# Nanobody mutations against an FHA domain-containing protein

The target was an FHA domain-containing protein from Chloroflexota.

Target sequence: MSNEPERNVFLIINQQITPLIKDVTSFGRLLDNDVVLQDESISRHHAEICSEDGKYILIDKNSTSGTFVNGRRIARCVLNSGDLISLATLQIMFVNNNSKIADHSALATNNLVLKSNRKGDPDGA

Starting nanobody binder, numbered sequentially along the chain: QVQLVESGGGLVQAGGSLRLSCAASGLTSSINITAWFRRAPGKEREFVAAIGRYGGNTYYADSVKGRFTISRDHAKNTVSLQMNSLRPEDTAVYYCAAANKIIINGYYYEESYDYWGQGTRVTVSA

Backbone model:
Amino acid sequence: MSNEPERNVFLIINQQITPLIKDVTSFGRLLDNDVVLQDESISRHHAEICSEDGKYILIDKNSTSGTFVNGRRIARCVLNSGDLISLATLQIMFVNNNSKIADHSALATNNLVLKSNRKGDPDGA
Amino acid sequence: QVQLVESGGGLVQAGGSLRLSCAASGLTSSINITAWFRRAPGKEREFVAAIGRYGGNTYYADSVKGRFTISRDHAKNTVSLQMNSLRPEDTAVYYCAAANKIIINGYYYEESYDYWGQGTRVTVSA
């Protein structure tokens, strides 16, 4: 059993690994956010990532410039490992290694191998 | 709670070198950035250098770039500032500072940092 969650779920921001250890991680220009970007294109309270039952949900907080996942503007989005989050000029990669226990991608062929679908990823935004 | 203690200050001739250390204690696993600031006599405190938690991202004021090197020793919970080619204008009290929050581009503002040491004096004689 993993006893160090910061190695398993994290963000990559400007080449820095940032473990997601809080239930809510806030992003914005003001110093009361967990991730602070002092840039005029970033709203005071721009976005949040909320952790709930192993899922990570990105929520836009009515930002001026918007919150994007893989180039698509979102109000609310369940994050999948490898998703690229954009807040104005800031690029953030979300990594979640905890959800990949059954990833035998070396066995993924075009034929009768067991396929896994992306879990819960039909976009309801 | 985090406590920071600086050491390594002193008197040095211009052109010389000095190594400052910042020892952290308490809840040090929550620190995401550590920085050095300095205050010269009669001046406001200014940013010198910063280093991220994992040591990969370093930042320097233009006035010290190429002369100062910030580094981290995780085993000793210390951040060091190697100061080479020292000049009289480097004379200051040097302060260690740290923050829990992730600072993307505001690392040079004093207000970004939550914890501060008492400072260590560096005097560079002509």

All structures and binding effects were computed, and none was measured experimentally.

## 1. Positions 57 and 104

With leucine in place of Asn57 and tryptophan in place of Ile104, the binder was predicted to underperform the starting design. Asn57, in CDR2, had hydrogen-bonded to the backbone of target Asn14, while Ile104, in CDR3, had nestled among target Ile13, Val35, Val36 and Leu37. The variant could not be placed reliably, possibly because tryptophan was too bulky for that hydrophobic patch.

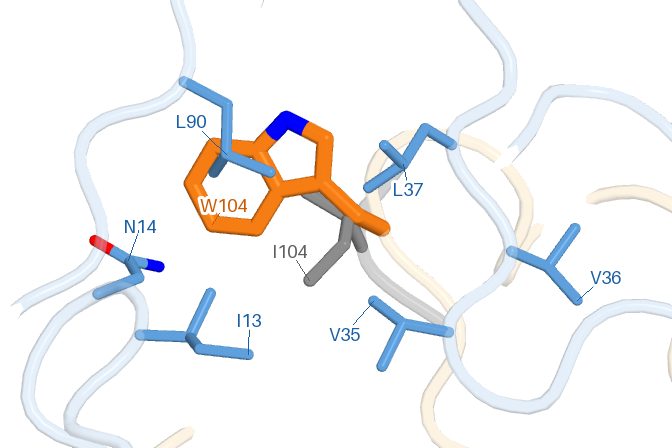
Tryptophan (new, orange) in place of Ile104 (old, gray), with target residues in blue, including Ile13, Val35, Val36 and Leu37. In every panel, a dashed line is a polar contact in that particular model; some don't hold up in repeat predictions, and the text doesn't count them.

## 2. Positions 52 and 111

Checked in silico, proline in place of Gly52 with aspartate in place of Glu111 looked like an upgrade on the starting design. Unlike glycine, Pro52 in CDR2 rested against target Gln16, whereas either acid at CDR3 position 111 only grazed target Leu31. The binder shifted, and its Tyr54 gained a backbone hydrogen bond with target Ile17, perhaps because proline stiffened the loop. Both mutations were carried forward.

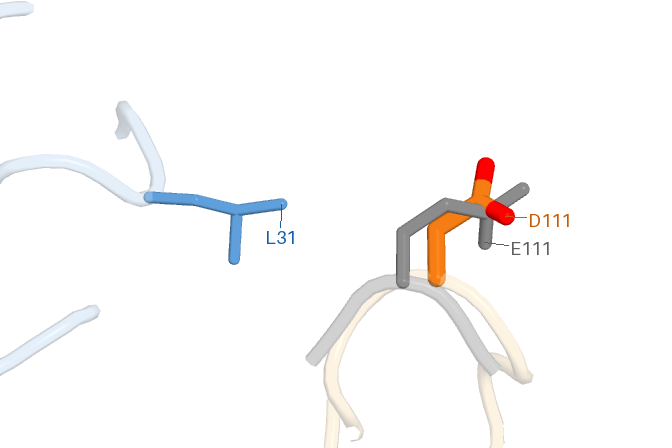
Aspartate in place of Glu111, with target Leu31.

## 3. Positions 32 and 112

As modelled, lysine in place of Asn32 with histidine in place of Ser112 was a large gain for binding. Ser112 had hardly reached the target, but the longer His112 lay against target Leu31 and hydrogen-bonded to Gln38. Position 32, in CDR1, made no lasting contact before or after. Elsewhere, some CDR3 contacts lapsed, but binder Arg53 gained a salt bridge to target Glu4 and binder Ile104 a backbone hydrogen bond with target Gln38. Both mutations were kept.

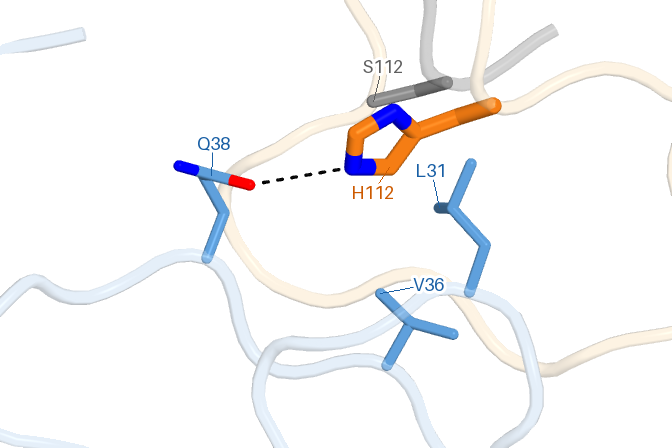
Histidine in place of Ser112, with target Leu31, Val36 and Gln38.

## 4. Positions 102 and 104

For the variant with phenylalanine in place of Ile102 and methionine in place of Ile104, predicted binding deteriorated sharply from the best design so far. Both isoleucines had paired backbones with the target, whose Thr18 and Val35 also met the side chain of binder Ile102. No dependable complex emerged. Beta-branched residues favor an extended backbone, so replacing them may have undermined this pairing.

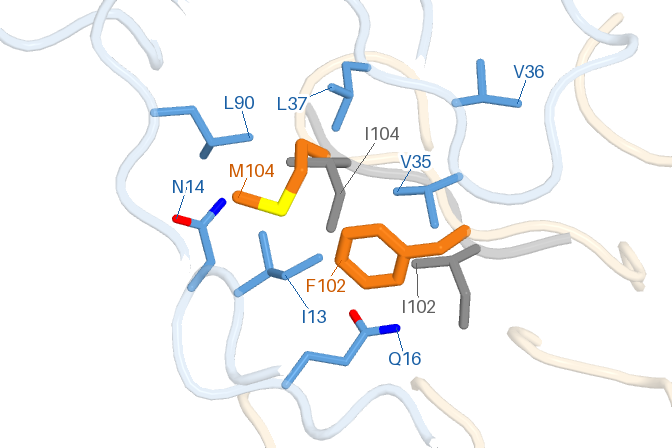
Phenylalanine and methionine in place of Ile102 and Ile104, overlaid on the earlier pose, with target Ile13, Val35, Val36 and Leu37.

## 5. Positions 108 and 109

When the binder took on aspartate in place of Tyr108 and arginine in place of Tyr109, its computed engagement with the target was impaired. In CDR3, Tyr109 had leaned on target Gln38, which arginine merely brushed, and binder Ile104 lost its backbone bond to that residue. Position 108 had no stable contact either way. A looser hold on target Gln38 may explain the decline.

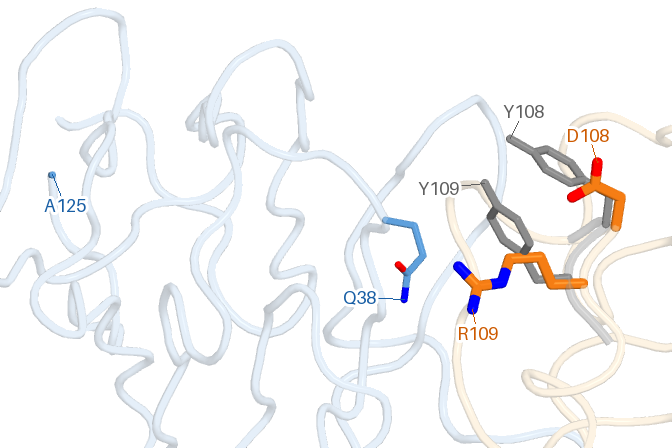
Aspartate and arginine in place of Tyr108 and Tyr109, with target Gln38 and Ala125.

## 6. Positions 56 and 112

Isoleucine in place of Gly56 with leucine in place of His112 was expected to weaken binding greatly. Leu112 touched target Leu31 and Gln38, but its side chain could not hydrogen-bond. In CDR2, position 56 lost its backbone bond with target Gln15, and the salt bridge to target Glu4 and backbone bond to target Ile17 also disappeared. Glycine may have allowed a turn that isoleucine resisted.

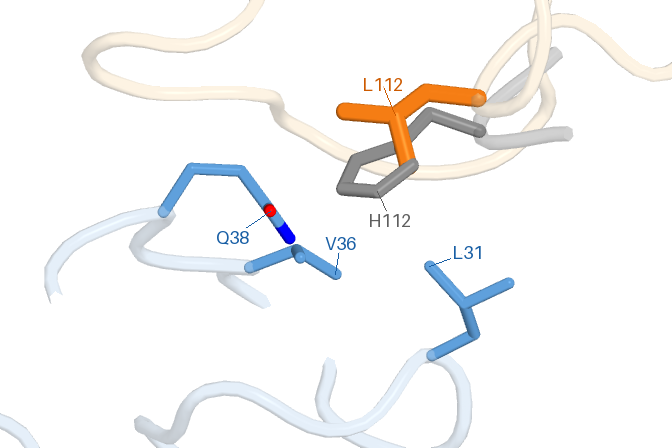
Leucine in place of His112, with target Leu31, Val36 and Gln38.

## 7. Positions 54 and 101

With valine in place of Tyr54 and methionine in place of Lys101, the binder was predicted to fall far short of the best design so far. Tyr54 had covered target Ile17 and Pro19, while Lys101, in CDR3, had lain along target Leu31 and Val36. The variant's placement was uncertain, but valine plausibly offered too little surface to replace an aromatic ring against proline.

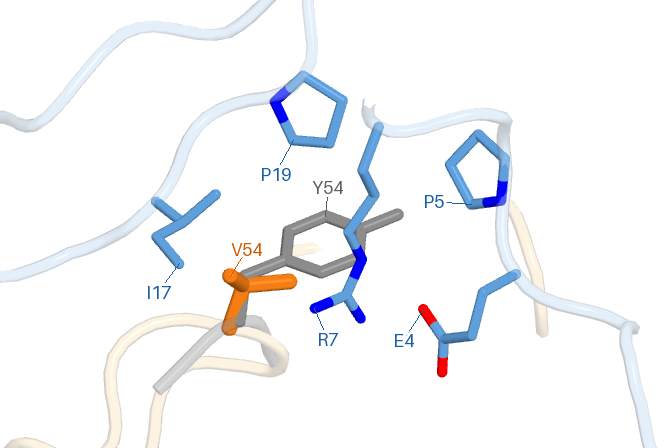
Valine in place of Tyr54, overlaid on the earlier pose, with target Glu4, Ile17 and Pro19.

## 8. Positions 32 and 52

In silico, restoring asparagine in place of Lys32 and glycine in place of Pro52 looked like a major downgrade. Only Pro52 had held a steady contact, with target Gln16, and the variant found no convincing position. Since Asp111 and His112 remained, Lys32, Pro52 or both apparently mattered, perhaps by shaping the loops.

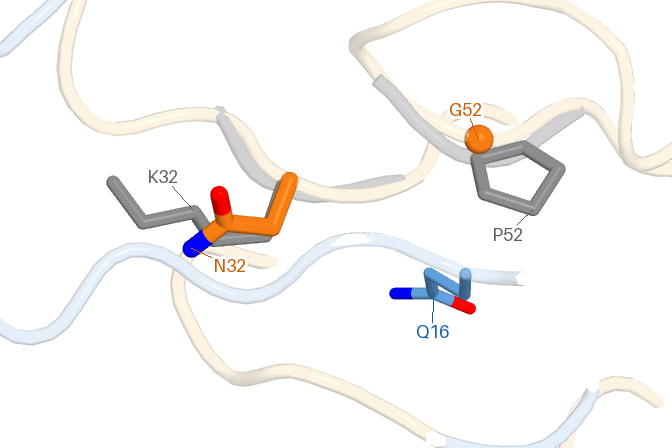
Asparagine and glycine in place of Lys32 and Pro52, overlaid on the earlier pose, with target Gln16.

## 9. Positions 53 and 108

By prediction, glycine in place of Arg53 with aspartate in place of Tyr108 was a large loss for binding. The salt bridge to target Glu4 vanished, the binder shifted, and Gly53 only skimmed target Gln16. New contacts from binder Lys32 and His112 evidently did not compensate. Asp108 again lacked a steady contact, although an indirect cost remained possible.

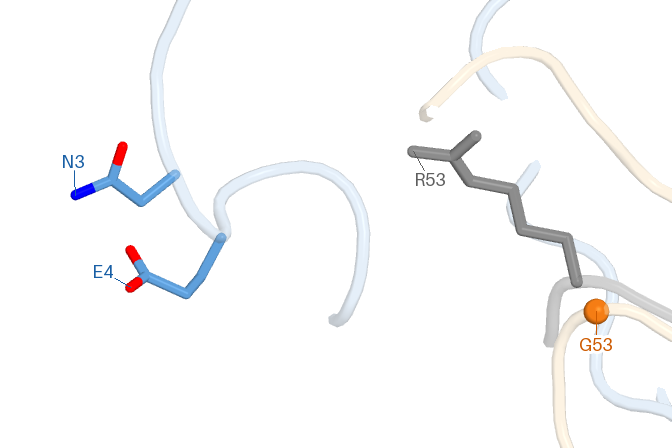
Glycine in place of Arg53, with target Asn3 and Glu4.

## 10. Positions 52 and 109

For the variant with asparagine in place of Pro52 and arginine in place of Tyr109, modelled binding persisted about unchanged. Each polar replacement kept its predecessor's contact and added a hydrogen bond, Asn52 with target Gln16 and Arg109 with target Gln38. However, the binder moved and lost links to target Glu4 and Ile17, which may have offset those gains. Neither mutation was kept.

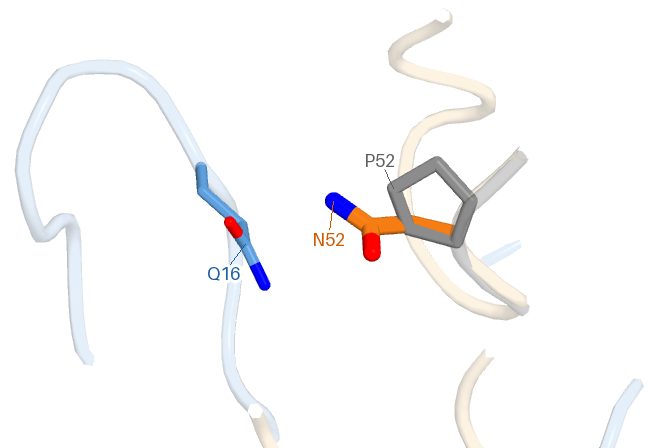
Asparagine in place of Pro52, with target Gln16 and the old binder overlaid on the new pose.

## 11. Positions 54 and 101

When the binder took on arginine in place of Tyr54 and methionine in place of Lys101, its predicted engagement was severely impaired. No trustworthy complex resulted. Flexible, charged arginine may have replaced tyrosine poorly against nonpolar target Ile17 and Pro19, but Met101, shared with variant 7, could equally have been responsible.

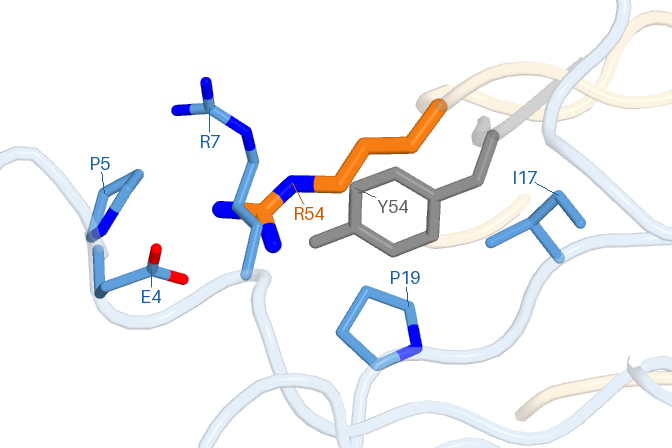
Arginine in place of Tyr54, with target Glu4, Arg7, Ile17 and Pro19.

## 12. Positions 54 and 109

Lysine in place of Tyr54 with serine in place of Tyr109 was expected to weaken binding markedly. The tyrosines had met target Ile17 and Pro19, and target Gln38, respectively, and without them the binding geometry was unresolved. Lys101 was intact here, which strengthened the case for Tyr54 without isolating it.

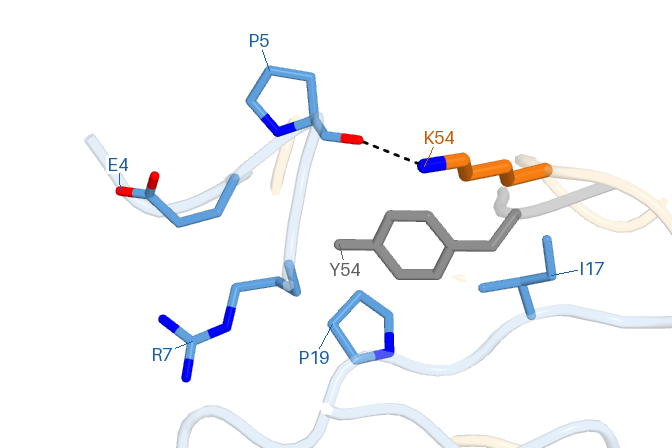
Lysine in place of Tyr54, with target Glu4, Ile17 and Pro19.

## 13. Positions 101 and 108

With leucine in place of Lys101 and tryptophan in place of Tyr108, the modelled binder greatly underperformed the best design so far. Leu101 made only glancing contacts, and Trp108 no steady ones. The binder shifted, losing interactions with target Glu4, Ile17 and Gln38. Lysine's long, charge-tipped chain may have fitted beside target Leu31 and Val36 better than leucine or methionine.

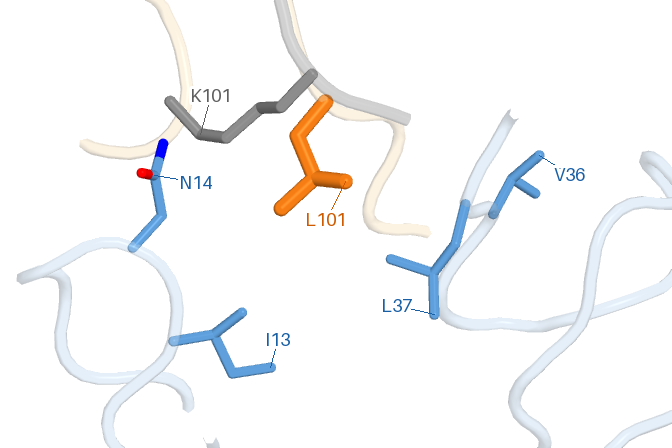
Leucine in place of Lys101, with target Ile13, Asn14, Val36 and Leu37 and the old binder overlaid on the new pose.

## 14. Positions 54 and 56

Checked in silico, lysine in place of Tyr54 with arginine in place of Gly56 looked like a steep downgrade. The original residues had formed backbone hydrogen bonds with target Ile17 and Gln15, respectively. The variant could not be positioned with confidence, perhaps because CDR2 lost both an aromatic surface and glycine's flexibility.

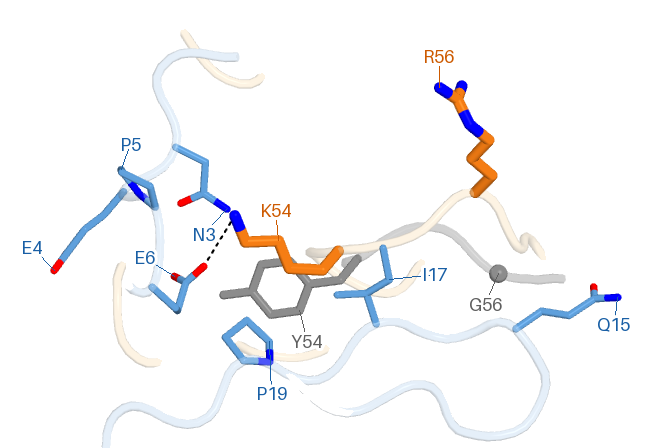
Lysine and arginine in place of Tyr54 and Gly56, with target Glu4, Gln15, Ile17 and Pro19.

## 15. Positions 33 and 102

As computed, alanine in place of Ile33 with valine in place of Ile102 was a gain for binding. Val102, still beta-branched, preserved the contacts with target Thr18 and Val35 and the backbone bonds with target Asp34 and Val36. Neither residue at CDR1 position 33 engaged the target steadily, while binder Asp111 now settled against target Leu31. These small changes did not clearly explain the gain. Both mutations were kept.

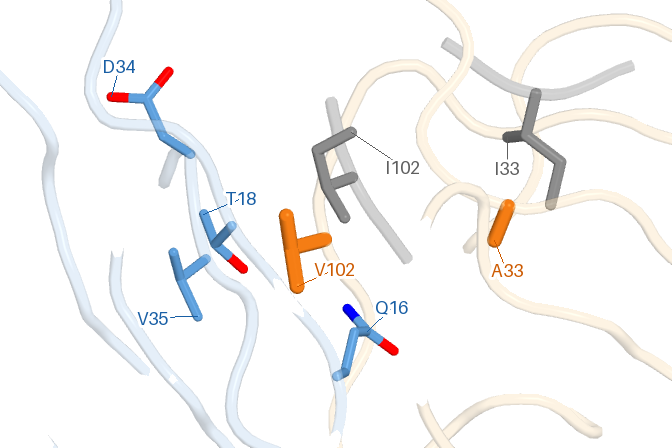
Alanine and valine in place of Ile33 and Ile102, with target Gln16, Thr18, Asp34 and Val35.

## Final design and target preferences

Variant 15 was the best overall and was predicted to bind far better than the starting design. It carried Lys32, Ala33, Pro52, Val102, Asp111 and His112.

Final sequence: QVQLVESGGGLVQAGGSLRLSCAASGLTSSIKATAWFRRAPGKEREFVAAIPRYGGNTYYADSVKGRFTISRDHAKNTVSLQMNSLRPEDTAVYYCAAANKVIINGYYYEDHYDYWGQGTRVTVSA

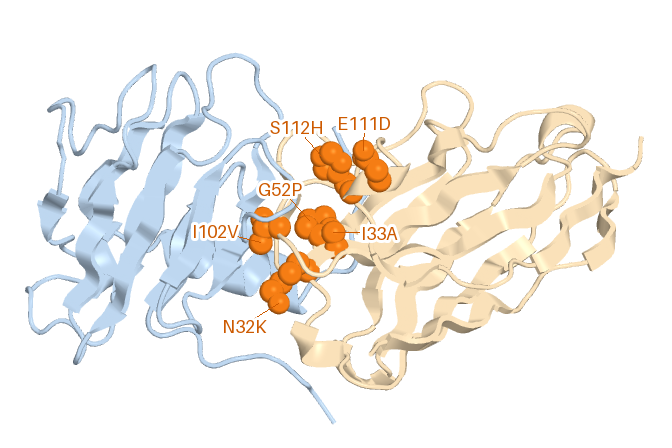
The final complex, with the target pale blue, the binder pale orange and side chains differing from the start as orange spheres.

Because mutations came in pairs, preferences at single positions remained inferences. In CDR3, the predictions favored backbone pairing with target Asp34, Val36 and Gln38, supported by beta-branched hydrophobic residues: valine or isoleucine at binder position 102 and isoleucine at 104. They also favored the long Lys101 and a histidine at 112, able both to touch target Leu31 and to hydrogen-bond to Gln38.

In CDR2, they favored a positive Arg53, an aromatic Tyr54 against target Ile17 and Pro19, and glycine at 56. Binder Pro52 and Tyr109 suited target Gln16 and Gln38, although asparagine and arginine together served about as well. The predictions argued against bulkier or unbranched residues at binder positions 102 and 104, purely hydrophobic ones at 101 and 112, and replacement of Arg53, Tyr54, Gly56 or Tyr108.